# Swapping side chains on a minibinder for an endonuclease

The target is an endonuclease from the Terrabacteria group.

Target sequence: MSFVYLLHFDQPIAPGKHTTQHYIGYANDLAARLQEHECGRGARLTQVARARGIGWVVARLWHGDRGLERRLKNRKEAPDLCPICGRALLVRYADEIPAVDIERHVMPF

Starting binder: QDLDDFYNIFLLYVIRGLTPENREKYVEEFKQIPKKEAEEYLNIFIVVAKTPEAKEFLREALAAV

Here is the predicted structure of the unmutated complex.
């Protein structure tokens, strides 16, 4: 099964005009792809993040193909897709999510 | 609601190292999904889970589907 996924970096990767903090990727074997990111064989953004000591989480998944990946990348609005940034509201289950874990910098819901 | 909402809400628990308060509800929701699809999502969630407690819950859910 193939996935499109969104990484949320704990802080902006490079100072610039848009302060990039997300990565959208595609994988047929997502578990293996995530391990590539973790070990430094992943995308340029995750390699830069590792070099700077910046962590990330997988903030969103889609069941989809390369066409979906391309459409989401072309939007150039990755924060609007990210539930951690508060732009993608998941209100159906919001009242069942535990209180914010402040020690882990988890955003409230 | 579509299945993408369910998976992405559950992912938020996983990346926070938390488990849902109503664990049986979420196990039952995974059972409503085709077994191969549920297994694939649960295996991904186990990989990305932040705590042993969250991983333990996810392994229980995986065994139940």
């Amino acid at each position: 099964m193939s996935f499109v996924y969104l990484l949320h970096f704990d802080q902006p990767i490079a100072p610039g005009k848009h302060t990039t903090q997300h990565y959208i990727g595609y994988a047929n074997d997502l578990a293996a792809r995530l391990q590539e990111h973790e070990c430094g064989r992943g995308a340029r953004l995750t390699q830069v993040a590792r070099a700077r000591g910046i962590g990330w989480v997988v903030a969103r998944l889609w069941h989809g193909d390369r066409g979906l990946e391309r459409r989401l990348k072309n939007r150039k609005e990755a924060p609007d897709l990210c539930p951690i940034c508060g732009r993608a509201l998941l209100v159906r289950y919001a009242d069942e999510i535990p209180a914010v874990d402040i020690e882990r910098h988890v955003m409230p819901f | 609601q579509d299945l993408d909402d369910f998976y992405n809400i559950f992912l938020l628990y996983v990346i926070r190292g938390l488990t849902p308060e109503n664990r049986e509800k979420y196990v039952e929701e995974f059972k409503q999904i085709p077994k191969k699809e549920a297994e694939e999502y649960l295996n991904i969630f186990i990989v990305v889970a932040k705590t042993p407690e969250a991983k333990e819950f996810l392994r229980e859910a995986l065994a139940a589907v």

All structures and binding effects here were predicted by computer, not measured in a lab.

## Y41Q

Once Y41Q was introduced, the predicted interaction with the target weakened. Y41, on the binder's third helix, had rested against target F3 and L61, whereas glutamine only grazed target H63, and the binder shifted. The aromatic ring probably covered that greasy patch better than a slimmer, polar side chain could. The starting design remained the baseline.

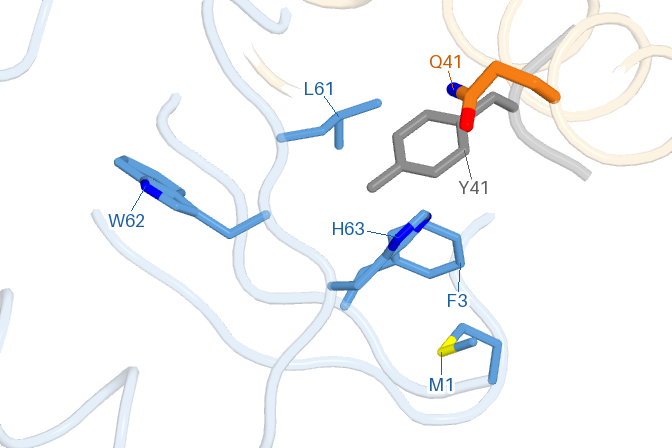
Y41Q near target M1, F3, L61, W62 and H63, with the old side chain in gray, the new one in orange and target residues in blue. The close-ups each come from a single predicted structure, whose polar contacts are dashed; the discussion ignores those that don't recur across predictions.

## E40R

For E40R, the computed verdict was a loss. E40, also on the third helix, had touched target M1 and F3 and hydrogen-bonded to the M1 backbone. Arginine kept only the M1 contact as the binder moved. Glutamate can accept a hydrogen bond from a backbone nitrogen and arginine cannot, which may explain the loss.

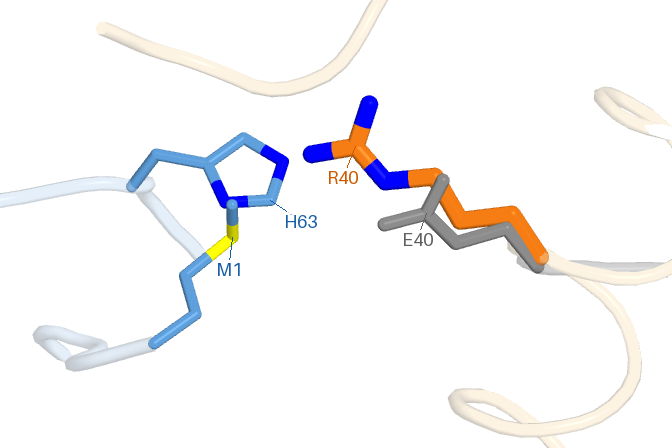
E40R near target M1 and H63, with the old binder overlaid on the new pose.

## F6L + K50I

F6L + K50I was a predicted loss for binding. In the first helix, F6 had leaned on target Y93, a contact leucine did not keep. In a binder loop, I50 settled against target V57, which lysine had only brushed. The binder repositioned, and its L11 and I15 lost target V58 and V57, respectively. Either swap could have been responsible.

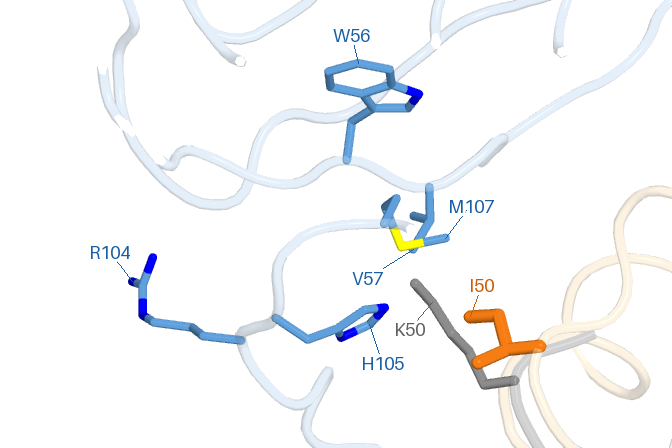
K50I with target W56, V57, R104, H105 and M107.

## L18F + Y26Q

With L18F + Y26Q, the complex was predicted to form less readily. Binder L18, in a loop, had touched target P98, and Y26, on the second helix, had hydrogen-bonded to target E96. Neither replacement held a lasting contact. The binder also shifted, breaking the hydrogen bond from its N8 to the target's L61 backbone, and a new salt bridge between binder D2 and target R60 apparently did not compensate.

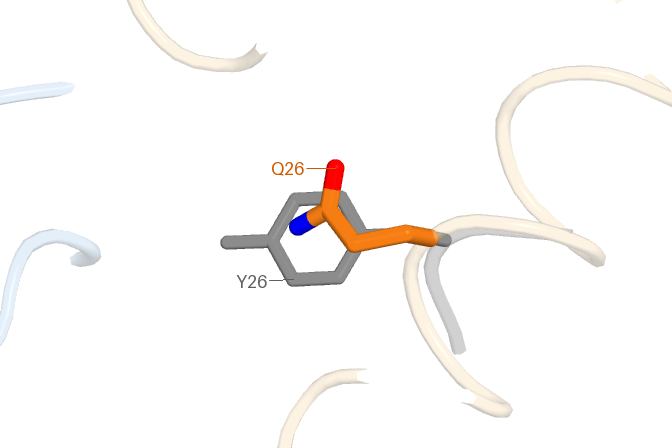
Y26Q, with the old binder overlaid on the new pose and no target residue close enough to draw.

## Y7L

The predicted binding call for Y7L was a gain. Y7, on the first helix, had no regular partner on the target, and leucine only skimmed target H63. The more telling change was nearby, where binder L3 came to rest against H63 and binder D4 hydrogen-bonded to it. Removing the bulky ring may have let this end of the helix settle. Y7L joined the baseline.

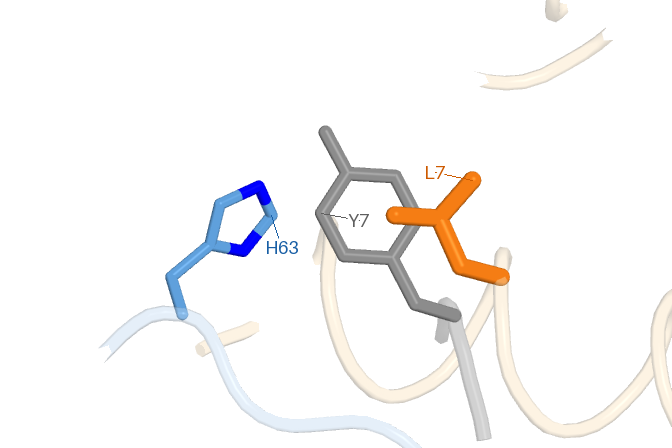
Y7L beside target H63.

## N8L

Against the new baseline, N8L was predicted to bind far more weakly. N8, on the first helix, had lain against target R60 and L61 and hydrogen-bonded to the L61 backbone. Leucine is similar in size, but its side chain cannot hydrogen-bond, and it made only glancing contact with target A59 and R60. Binder L3 and D4 also let go of H63. The asparagine amide likely pinned the helix to this target strand.

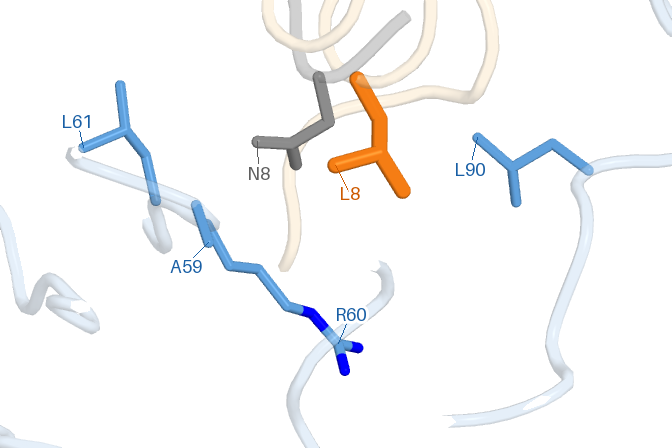
N8L among target A59, R60, L61 and L90.

## E37R

Once E37R was in place, the modelled interaction weakened. Both side chains reached from the third helix to target M1, but the binder moved and its I9 lost target I97. A positive charge may be unwelcome near the amino group at the start of the modelled target chain, though the contacts alone did not settle the cause.

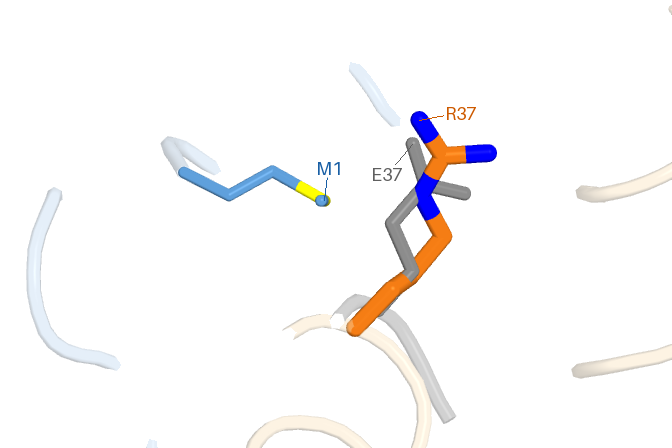
E37R beside target M1.

## E37A + E40F

The computed verdict on E37A + E40F was a large loss. In the rearranged complex, binder A37 met target F109 instead of M1. F40 touched target M1 and F3 but could not make glutamate's hydrogen bond to the M1 backbone, and binder Y41 lost M1 as well. Extra hydrophobic surface seemed a poor trade for the two acids, although their separate contributions were unresolved.

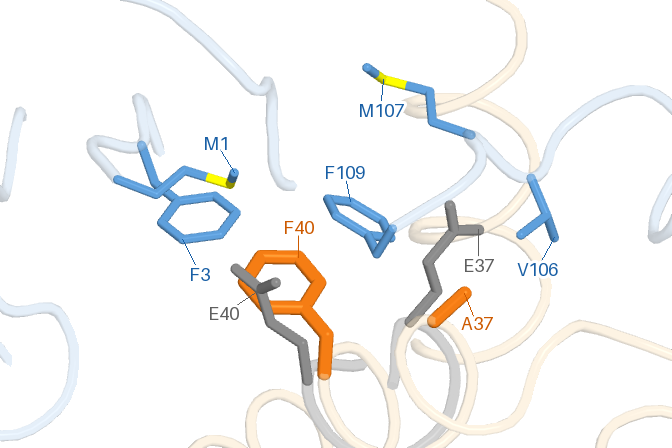
E37A + E40F with target M1, F3, V106, M107 and F109, the old binder overlaid on the new pose.

## D2T

D2T was a predicted gain for binding. D2, in the binder's opening loop, had scarcely reached target Y93, and threonine had no consistent target partner. The binder shifted, bringing V47 on its third helix against target A31. Any benefit was probably indirect, since the contacts at position 2 did not explain it. D2T was carried forward alongside Y7L.

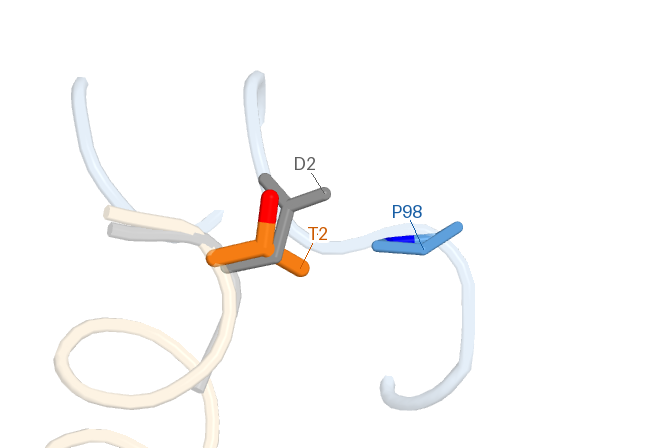
D2T and target P98, with the old binder overlaid on the new pose.

## I15R

Upon the I15R swap, the complex was predicted to form much less readily. I15, on the first helix, had sat against target V57, while arginine found no stable contact. As the binder moved, its I9, L11 and L12 lost target Y93, A59 and P83, respectively. On this baseline, the long, charged side chain apparently found no fit at the hydrophobic site and unsettled its neighbors.

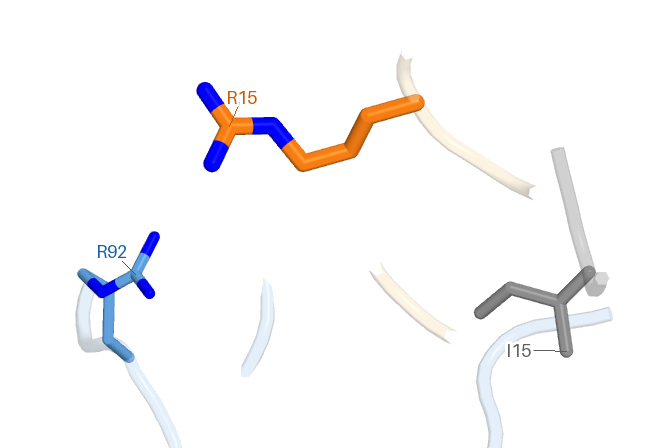
I15R and target R92, with the old binder overlaid on the new pose.

## I9R

The predicted call for I9R was essentially no change. I9, on the first helix, had nestled against target L90, Y93 and I97, and arginine retained only Y93 in an altered pose. That hydrophobic cluster therefore seemed less important than it looked. The baseline kept its isoleucine.

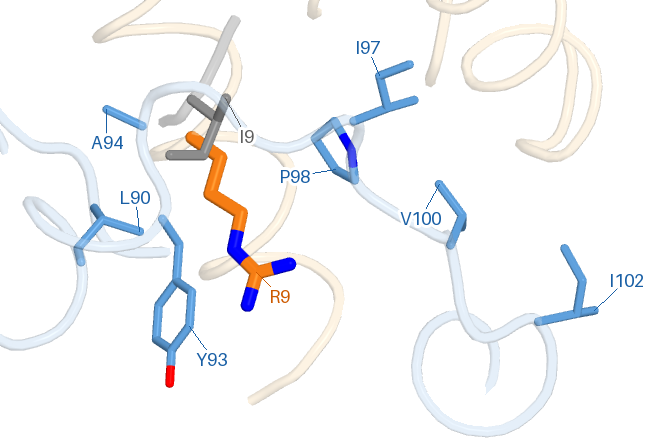
I9R with target L90, Y93, A94, I97, P98, V100 and I102.

## V14L

The V14L candidate and the baseline were predicted to bind about equally well. Neither valine nor leucine at this first-helix position engaged the target consistently. The binder moved, but a conservative swap outside the contact surface plausibly had little to offer, and it was not kept.

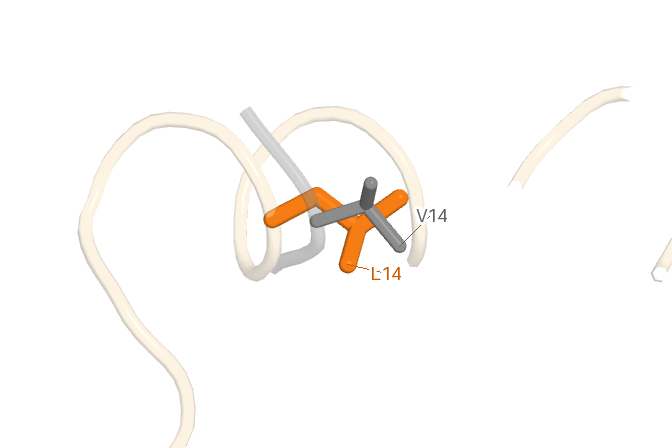
V14L, with no target residue close enough to draw.

## I9R + V48A

Once I9R + V48A was introduced, the predicted interaction strengthened. Binder R9 gave up isoleucine's contacts with target L90, Y93 and I97, while A48, on the third helix, kept valine's contact with target V58. In the new pose, binder V47 reached target L34 and binder K50 reached target V57.

Because I9R alone had been neutral on the same baseline, the gain pointed to V48A, either by itself or in concert with R9. The smaller alanine may have let the helix sit closer. Both swaps entered the baseline.

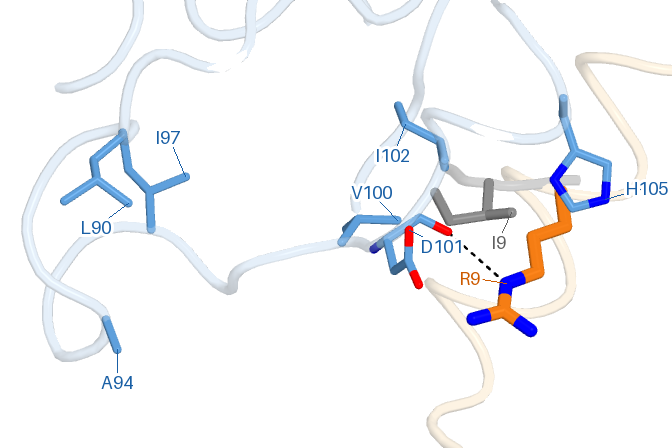
I9R with target L90, A94, I97, V100, D101, I102 and H105.

## D4E + I15R

For D4E + I15R, the computed verdict was neutral. Binder E4 kept aspartate's hydrogen bond to target H63, added one to its backbone and touched target W62. Binder R15 preserved isoleucine's contacts with target V57 and I84 and hydrogen-bonded to the target's A59 backbone. However, the binder shifted and its L11 lost A59. Arginine was accommodated this time, perhaps because the updated baseline positioned it differently, but neither swap was kept.

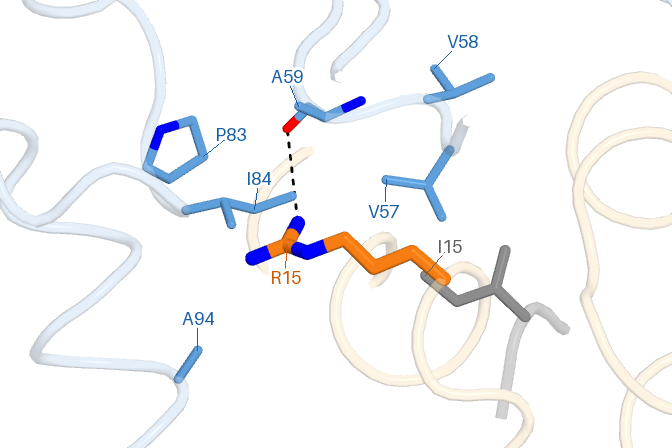
I15R with target V57, V58, A59, P83, I84 and A94.

## I15R + N22Q

I15R + N22Q was roughly binding-neutral in the prediction. Binder R15 again lay against target V57 and I84, now hydrogen-bonding to the target's V58 backbone. On the second helix, Q22 brushed target E96, where asparagine had made no lasting contact. The binder moved, and its L11 again lost A59.

Arginine had now been tolerated with two different companion swaps, suggesting that its aliphatic stem could stand in for isoleucine when the pose allowed. The baseline was unchanged.

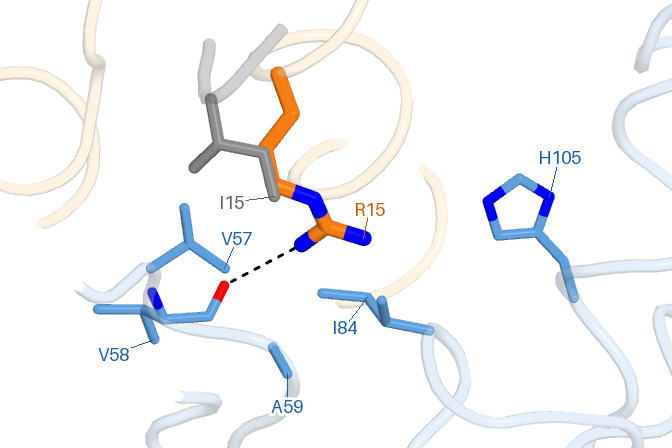
I15R with target V57, V58, A59, I84 and H105.

## Y26N + E37L

With Y26N + E37L, the complex was expected to form less readily. Binder position 26 had no persistent target contact in this baseline, and asparagine added none. Binder L37 still touched target M1, but the pose changed and binder Y41 lost M1. This echoed the earlier losses on replacing E37, although removing Y26 could also have disturbed the binder's own fold.

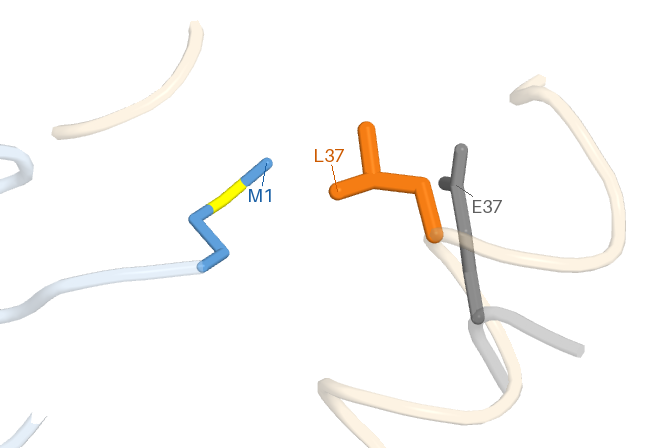
E37L beside target M1.

## What this target wants from a binder

The best design combined D2T + Y7L + I9R + V48A. It was predicted to bind far better than the start, with a confidently modelled interface.

Final binder: QTLDDFLNRFLLYVIRGLTPENREKYVEEFKQIPKKEAEEYLNIFIVAAKTPEAKEFLREALAAV

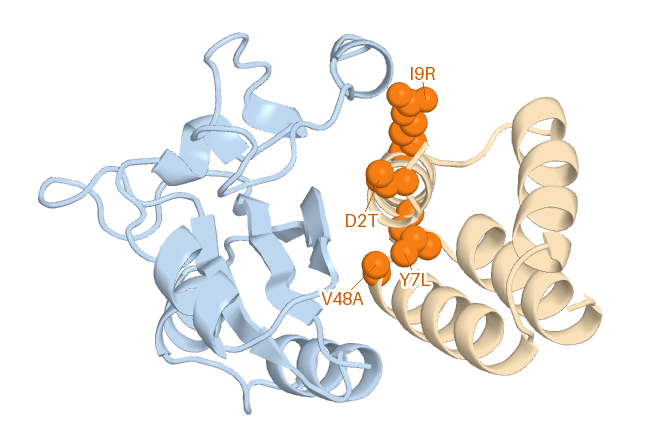
The final complex, with the target in pale blue, the binder in pale orange and side chains that differ from the start as orange spheres.

The predictions favored an interface carried by the binder's first and third helices. On the first, position 8 wanted an amide able to hydrogen-bond to the target's L61 backbone, while L3 and an acid at position 4 engaged target H63. Hydrophobic L11, L12 and I15 covered the target's V57 to L61 strand and nearby P83 and I84. Binder Y13 and R16 reached target H105 and F109, though neither was varied.

On the third helix, the predictions favored glutamates at 37 and 40 beside target M1, and tyrosine at 41 against target M1, F3 and H63. Hydrophobic I44 and V47 met the target helix spanning L30 to Q35, and binder K50 hydrogen-bonded to the target's W56 backbone. Smaller side chains suited binder position 7 and, at least alongside R9, position 48, while position 9 did not need to be hydrophobic.

The swaps to avoid, by these predictions, were those that removed the backbone hydrogen bonds at binder positions 8 and 40, the acid at 37 or the ring at 41. Arginine at 15 was a risk, neutral at best and very costly in one setting.